# A minibinder against a Hymenobacter response regulator

The target was a response regulator receiver domain-containing protein from Hymenobacter.

Target sequence: MLKERHKIFVVDDDPFCLKLMENALRINGFEDVHSFESGATCLNALIEEPDIIFLDQVMDSVSGTDTLKAIKRFNPDIYVVFVSGQQQVEVAVESLKYGAFDYIVKDEQLTSKIGAVLAKILVVRTMLARQKPPRSSRLLSFFNLLSFTFTFLGGLSLFSH

Starting binder: MARRRRRLSRSQMRRLLREFARLMAKRRGNRRAFEDLEDLFDEFYAEAKRNDDDFDPDDDDDDEVDEDAFVQAIQKYYFRAERRR

The predicted pose of the binder on its target:
């Protein structure tokens, strides 16, 4: 069942790294990938409603931390993963307190590290989407009853603000 | 992961490596890593063969390499060079 069509943004002002990230995501089975060379262009594209953003920590114009904060103000449900160089690990760890989901250190194991963090995100999304499916496809006659539940539960999903 | 297997010929590998080298040339500080592209091809090819899950050392007529294994070889070289800077 291949229904996981996640829209992924990759933000890095180094076009070489963007190509490596695009390849790593494709290897991990993700094809809806959009690349941006700056935090500003990424923020301008947030209306496209990405599910996951891989965000470089060090960029020339706007820091990754400032970009993270802006992403979270737009939509706190977007999973942001920092991608940092070896020298920036302490800054990346600090960024977790601003709502980043995780961080990756760029090294020769980039592809497997991307796969691991994507697996964590998918598990978390599955746990959060833990609605028990309605009993079987024969429950069409209960569909009208679920319309009431859906309206009420829709309000609850926004409740925790 | 193993679902998407794209095999590259040697000419396709050279084109891909040239594209990576062009991207590196646009950045200062990384141009040296790919300046001698032809001298590096055999290293990337050998490394990619080691990373290829379909590699059979008893099959000596398979010149193609998995694209992912080849990109992994480039990735490993790049980050090793970054560590030595």
């Amino acid at each position: 069942m291949l229904k996981e069509r996640h829209k992924i943004f990759v933000v890095d002002d180094d076009p070489f790294c963007l190509k490596l990230m695009e390849n790593a995501l494709r290897i991990n089975g993700f094809e809806d990938v959009h690349s941006f060379e700056s935090g500003a262009t990424c923020l301008n594209a947030l209306i496209e409603e990405p599910d996951i953003i891989f965000l470089d920590q060090v960029m020339d114009s706007v820091s990754g931390t400032d970009t993270l904060k802006a992403i979270k103000r737009f939509n706190p449900d977007i999973y942001v993963v920092f991608v940092s160089g070896q020298q920036q690990v302490e800054v990346a760890v600090e960024s977790l307190k601003y709502g980043a989901f995780d961080y990756i250190v760029k090294d020769e194991q980039l592809t497997s590290k991307i796969g691991a963090v994507l697996a964590k995100i998918l598990v978390v999304r599955t746990m959060l989407a833990r609605q028990k499916p309605p009993r079987s496809s024969r429950l069409l006659s209960f569909f009208n009853l679920l319309s009431f539940t859906f309206t009420f539960l829709g309000g609850l999903s926004l409740f925790s603000h | 992961m193993a679902r998407r297997r794209r095999r590259l010929s040697r000419s396709q590998m050279r084109r891909l490596l040239r594209e990576f080298a062009r991207l590196m040339a646009k950045r200062r500080g990384n141009r040296r890593a790919f300046e001698d592209l032809e001298d590096l091809f055999d290293e990337f090819y050998a490394e990619a063969k080691r990373n290829d899950d379909d590699f059979d050392p008893d099959d000596d007529d398979d010149d193609e390499v998995d694209e992912d294994a080849f990109v992994q070889a480039i990735q490993k070289y790049y980050f090793r060079a970054e560590r030595r800077r």

All structures and binding effects described here were predicted by computation rather than measured in a laboratory.

## Helices 1 and 3 against the target

The first step made R27Q and R85Y in the starting binder, then the current lead. R27, on helix 1, rested against target D14, while the terminal R85 had no lasting contact. Predicted affinity was essentially unchanged, and neither mutation was kept. Q27 touched target D14 and P15 and Y85 stayed free, suggesting that a neutral polar residue could serve at 27.

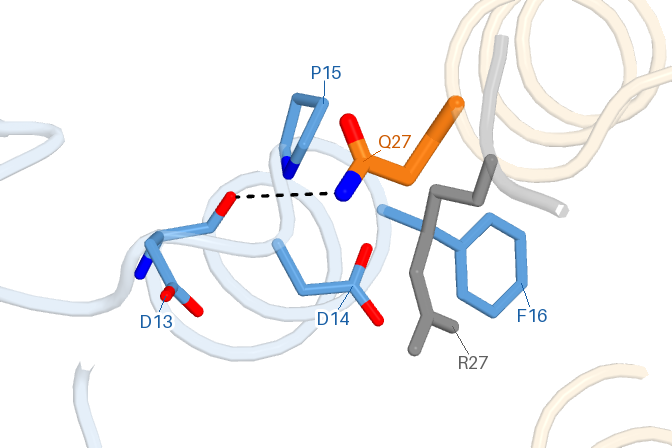
R27Q near target D14 and P15, with the old side chain gray, the new one orange and target residues blue. Dashes in these pictures mark polar contacts in a single prediction; the text follows the consensus of the predictions, so the two can differ.

Next came Q72N and F79S on helix 3. Q72 grazed target T111, whereas F79 lay against target L20, K106, D107, E108 and L110. The modelled interface deteriorated sharply. The binder could not be placed reliably, perhaps because serine cannot cover the surface that a phenyl ring does.

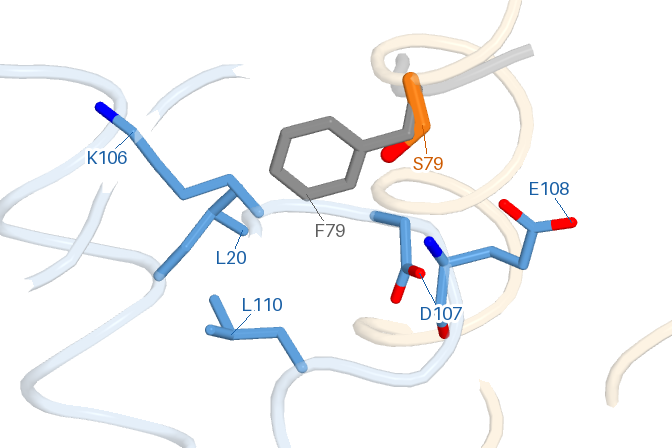
F79S, overlaid on the earlier pose, with target L20, K106, D107, E108 and L110.

Q75W and Y78F followed. Q75 touched target L20 and L110 and hydrogen-bonded to T111 and the E108 backbone; binder Y78 leaned on target F16. The pair was computed to be unfavorable, and its placement was uncertain. Tryptophan may have crowded the site or sacrificed glutamine's hydrogen bonds.

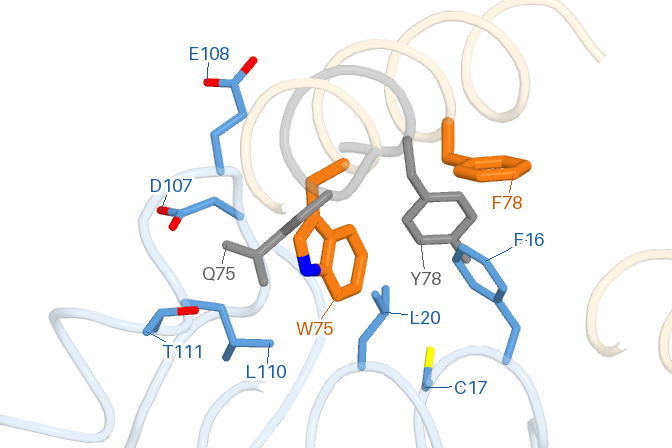
Q75W and Y78F among target F16, L20, E108 and T111.

L23K and V71A replaced a leucine lying on target F16 and K19 and a valine touching target N23. Predicted affinity decreased greatly, leaving no dependable binding mode. A lysine facing another lysine could be repulsive, though the shortened residue 71 may also have contributed.

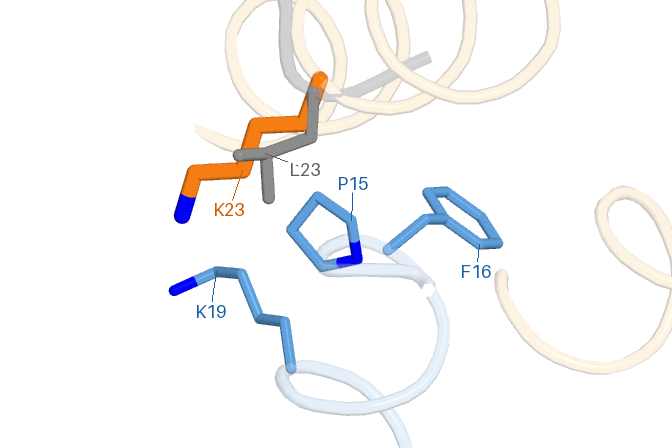
L23K, superimposed on the earlier pose, beside target P15, F16 and K19.

V71F enlarged the same valine beside target N23, while R85T changed the free terminus. The modelled interface deteriorated. The new contacts were unresolved, but a ring might fit poorly where valine met the target helix.

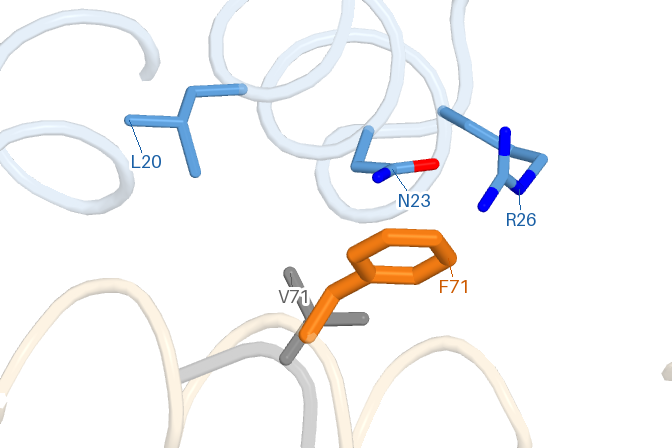
V71F with target L20, N23 and R26.

## Salt bridges and the target's 106–108 loop

E67P and F79Q altered the salt-bridge partner of target R26 and the ring between target L20 and the 106–108 loop. This step was computed to be strongly unfavorable. No clear pose emerged; proline cannot make the salt bridge, and glutamine probably substituted poorly for a nonpolar ring.

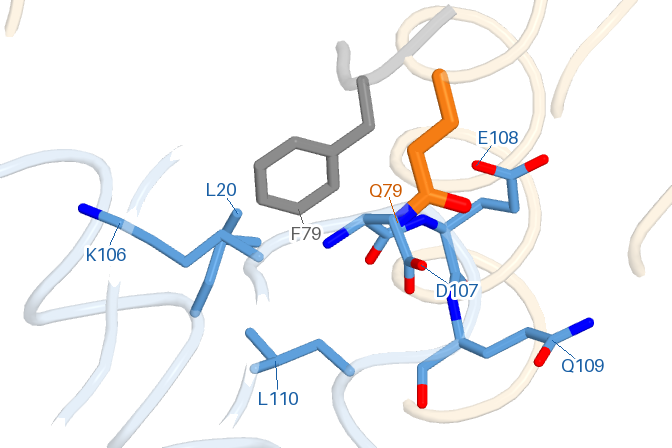
F79Q, laid over the earlier pose, near target L20 and K106 through L110.

V71F returned alongside E19L. Binder E19 had formed a salt bridge with target K19, and V71 had contacted target N23. Predicted affinity decreased steeply, with no trustworthy placement. The loss exceeded that of V71F with R85T, hinting that removing the glutamate carried its own cost.

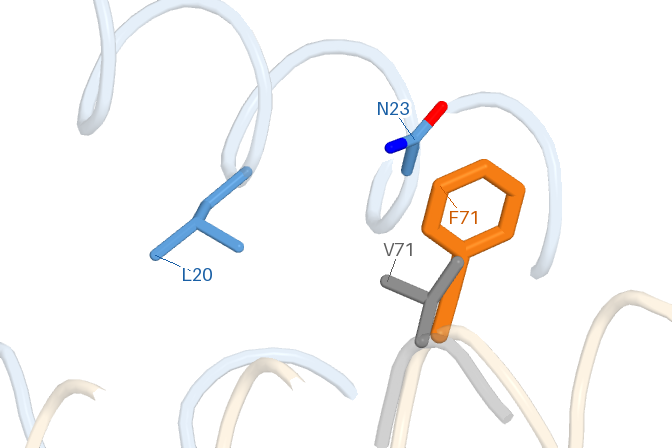
V71F beside target L20 and N23.

K76R and F79E changed a lysine touching target E108 and the ring spanning target L20 and the loop. The modelled interface deteriorated severely. Its geometry was undetermined, but a glutamate near target D107 and E108 would plausibly be repelled.

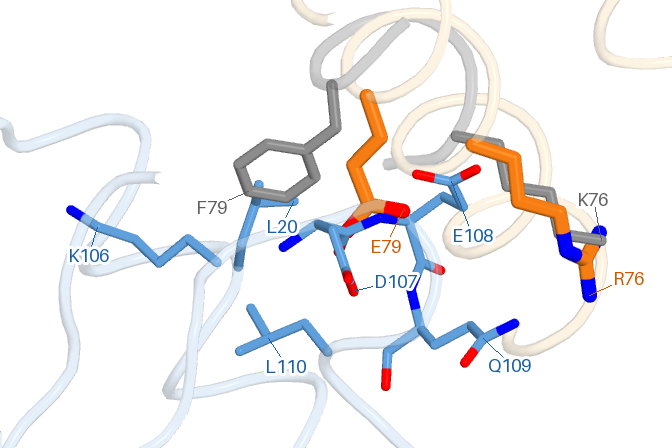
F79E and K76R, overlaid on the earlier pose, near target L20, D107 and E108.

With R4K and R27I, the binder exchanged arginines that had paired with target E31 and touched target D14, respectively. The combination was computed to be highly unfavorable and gave no reliable pose. Since glutamine had been tolerated at 27, a branched, nonpolar residue beside aspartate may have been the trouble, although R4K could not be excluded.

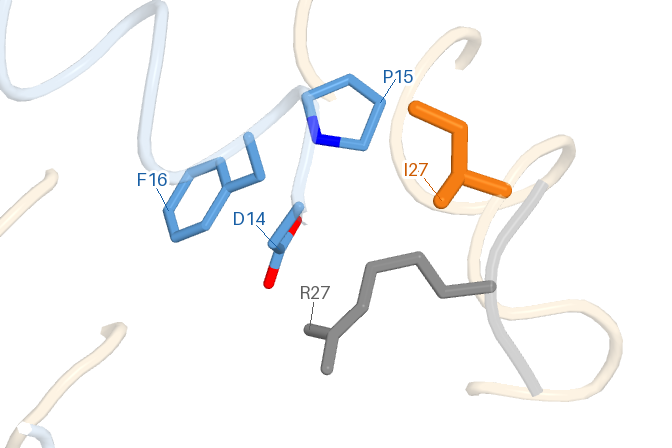
R27I near target D14, P15 and F16.

E19R and F79K replaced the partner of target K19 and, again, the ring against target L20 and the loop. A large decrease in predicted affinity followed. Without a settled pose, repulsion from target K19 and lost aromatic packing were only likely explanations. The starting design remained the current lead.

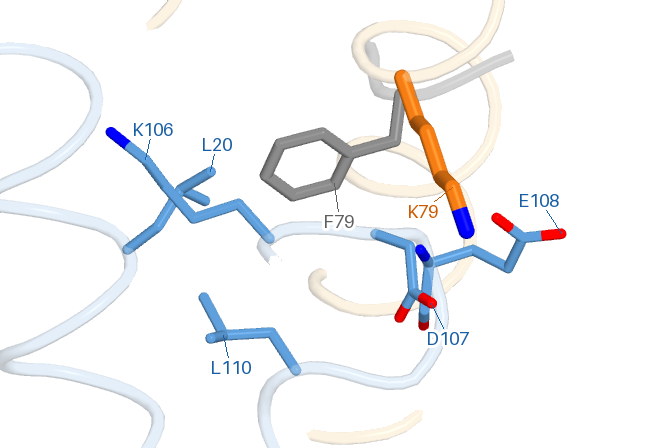
F79K, superimposed on the earlier pose, with target L20, K106, D107, E108 and L110.

## Around target P15 and I27

L23A shortened the leucine on target F16 and K19, and D68E lengthened the aspartate touching target I27. The modelled interface improved greatly, and both mutations entered the current lead. A23 retained target F16, while E68 reached target T111 as well as I27. Binder K26 gained contact with target P15, and binder R3 with target S112. On the other side of the ledger, binder R6 approached the like-charged target R26, and Q75 lost target L110 and its hydrogen bond to the E108 backbone. Alanine may have let helix 1 settle closer while glutamate added reach, but their contributions were not separated.

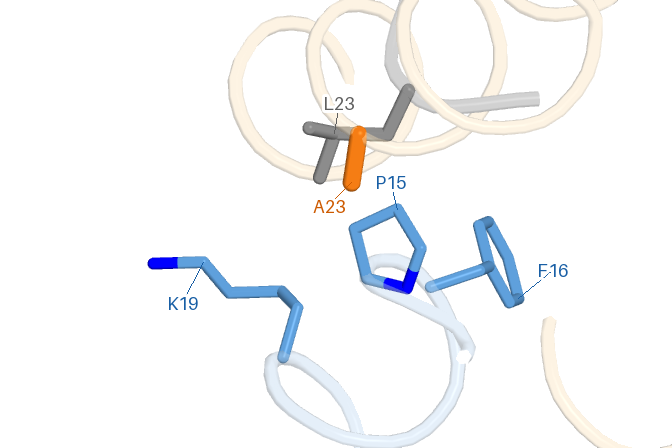
L23A beside target P15, F16 and K19.

K26R and Q72S came next. K26 now touched target P15 and paired with target E37, and Q72 hydrogen-bonded to the target's E108 backbone. Predicted affinity held about level, so the current lead stood. The arginine preserved both contacts, consistent with either positive residue serving. S72 lost its hold, perhaps offset by new packing elsewhere, including binder Y78 on target L20.

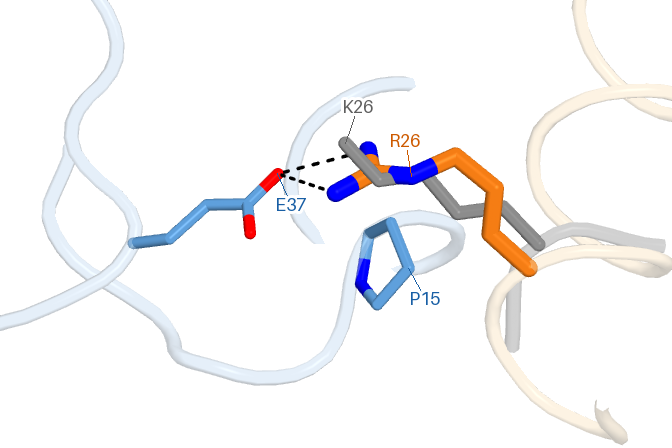
K26R with target P15 and E37.

R4Q and F79P affected opposite ends of the binder. R4 made a backbone hydrogen bond with target I27, touched G29 and paired with E31; binder F79 covered target L20, K106 and D107. The step was computed to be very unfavorable. The binder's position became uncertain, and proline probably disturbed helix 3 besides removing the ring.

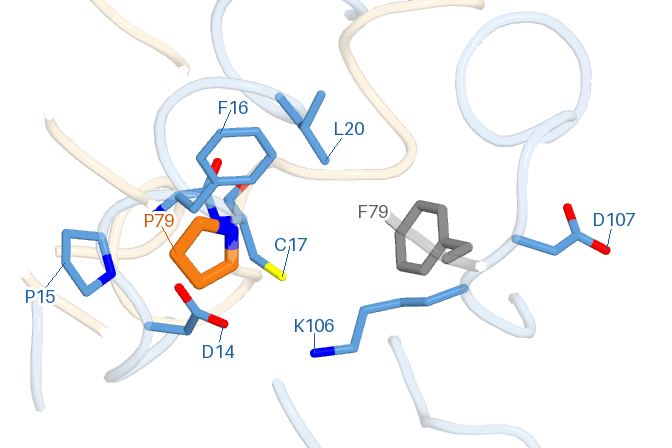
F79P, laid over the earlier pose, near target L20, K106 and D107.

E67Y and R83E replaced two salt-bridging residues: E67 paired with target R26 and touched I27, while binder R83 paired with target E108. Predicted affinity increased, and both mutations were carried forward. Y67 hydrogen-bonded to target N23 and lay against R26 and I27, whereas binder E83 only brushed target Q86. Binder A23, V71 and Q75 gained target P15, I27 and L20, respectively, although binder R3, R4 and E68 each lost an interaction. Tyrosine's ring and hydroxyl seem suited to this partly polar surface, but E67Y was never tested alone.

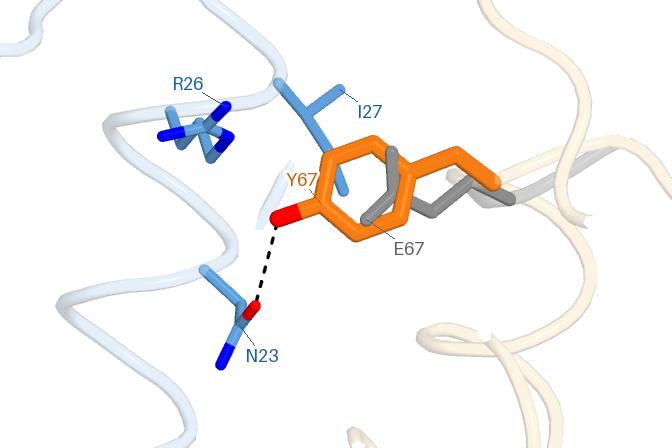
E67Y against target N23, R26 and I27.

## Along the target helix from F16 to I27

E68Y and Y78F were then combined. E68 touched target I27, and Y78 hydrogen-bonded to target D14 while covering F16, C17 and L20. The pair was computed to be roughly neutral and was not retained. Y68 added target T111, and binder R4 regained its salt bridge to target E31. F78 kept the ring contacts without the hydrogen bond, suggesting that the hydroxyl was dispensable and making Q75W the likelier cause of the earlier loss alongside Y78F.

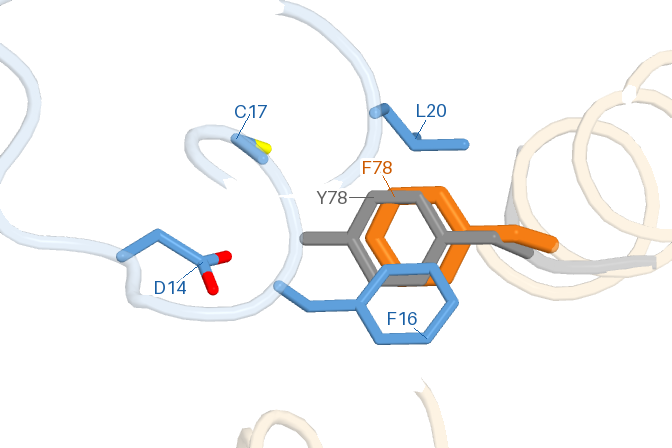
Y78F among target D14, F16, C17 and L20.

E19R and F20Q changed neighbors on helix 1. E19 touched target K19, and F20 nestled among target F16, K19, L20 and N23. The modelled interface deteriorated markedly. R19 scarcely reached target K19, and Q20 lost target L20 and N23 despite gaining a hydrogen bond to the F16 backbone. Binder F79 also lost target L110. One new hydrogen bond apparently could not repay lost packing and adjacent positive charges.

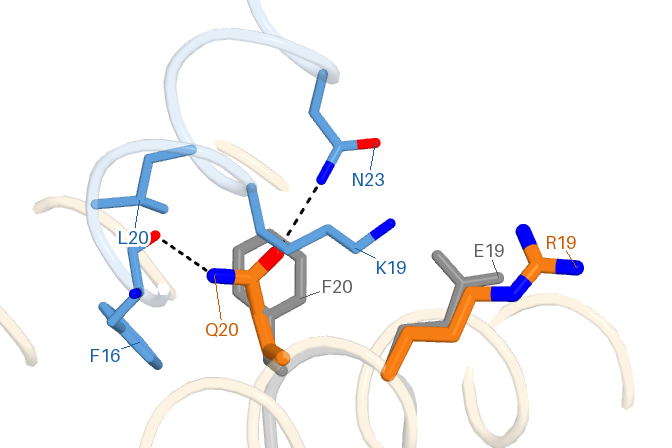
F20Q and E19R with target F16, K19, L20 and N23.

L37M and E68N replaced a helix 2 leucine touching target F16 and the glutamate beside target I27. Predicted affinity hardly moved, and the current lead was kept. Both replacements preserved those contacts, suggesting some latitude at these positions, although binder Q72 lost its hydrogen bond to the target's E108 backbone.

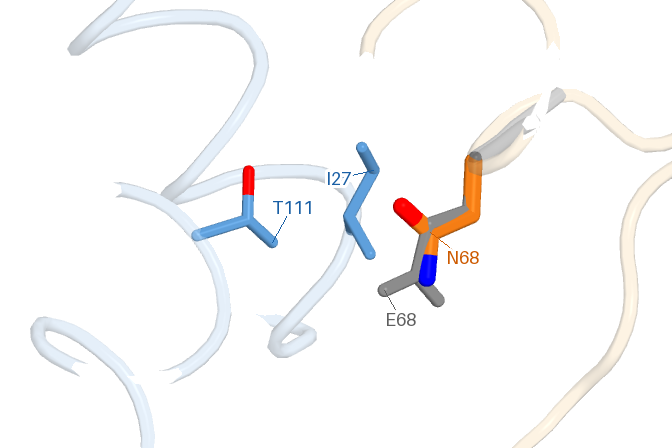
E68N near target I27 and T111.

## The whole interface

The best design carried L23A, E67Y, D68E and R83E, with a confidently modelled interface and much higher predicted affinity than the start.

Final binder: MARRRRRLSRSQMRRLLREFARAMAKRRGNRRAFEDLEDLFDEFYAEAKRNDDDFDPDDDDDDEVDYEAFVQAIQKYYFRAEERR

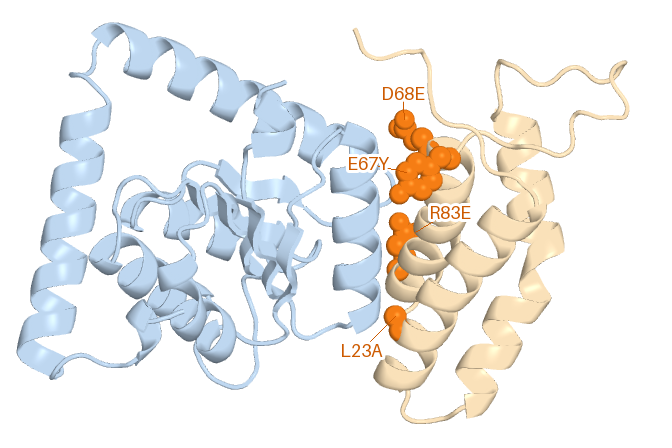
The final complex, with the target pale blue, the binder pale orange and side chains that differ from the start as orange spheres.

The predictions favor a nonpolar core around target F16 and L20, built from aromatic rings at binder positions 20, 78 and 79 and supported by binder M24, L37 and I74. Every step that replaced F79 with a polar residue, a charge or proline was strongly unfavorable, though each included a second mutation.

Around that core, they favor a binder with small A23, compact V71, hydrogen-bonding Q75, and Y67 across target N23, R26 and I27. At the rim, they are consistent with an acid at 19 facing target K19, a positive residue at 26 facing target E37, and a long polar residue at 27 facing target D14; position 68 accepted several side chains. With the caution that all mutations came in pairs, the predictions argue against losing the binder's rings at 20 or 79, placing bulky aromatics at 71 or 75, or putting positive charge at 19 or 23.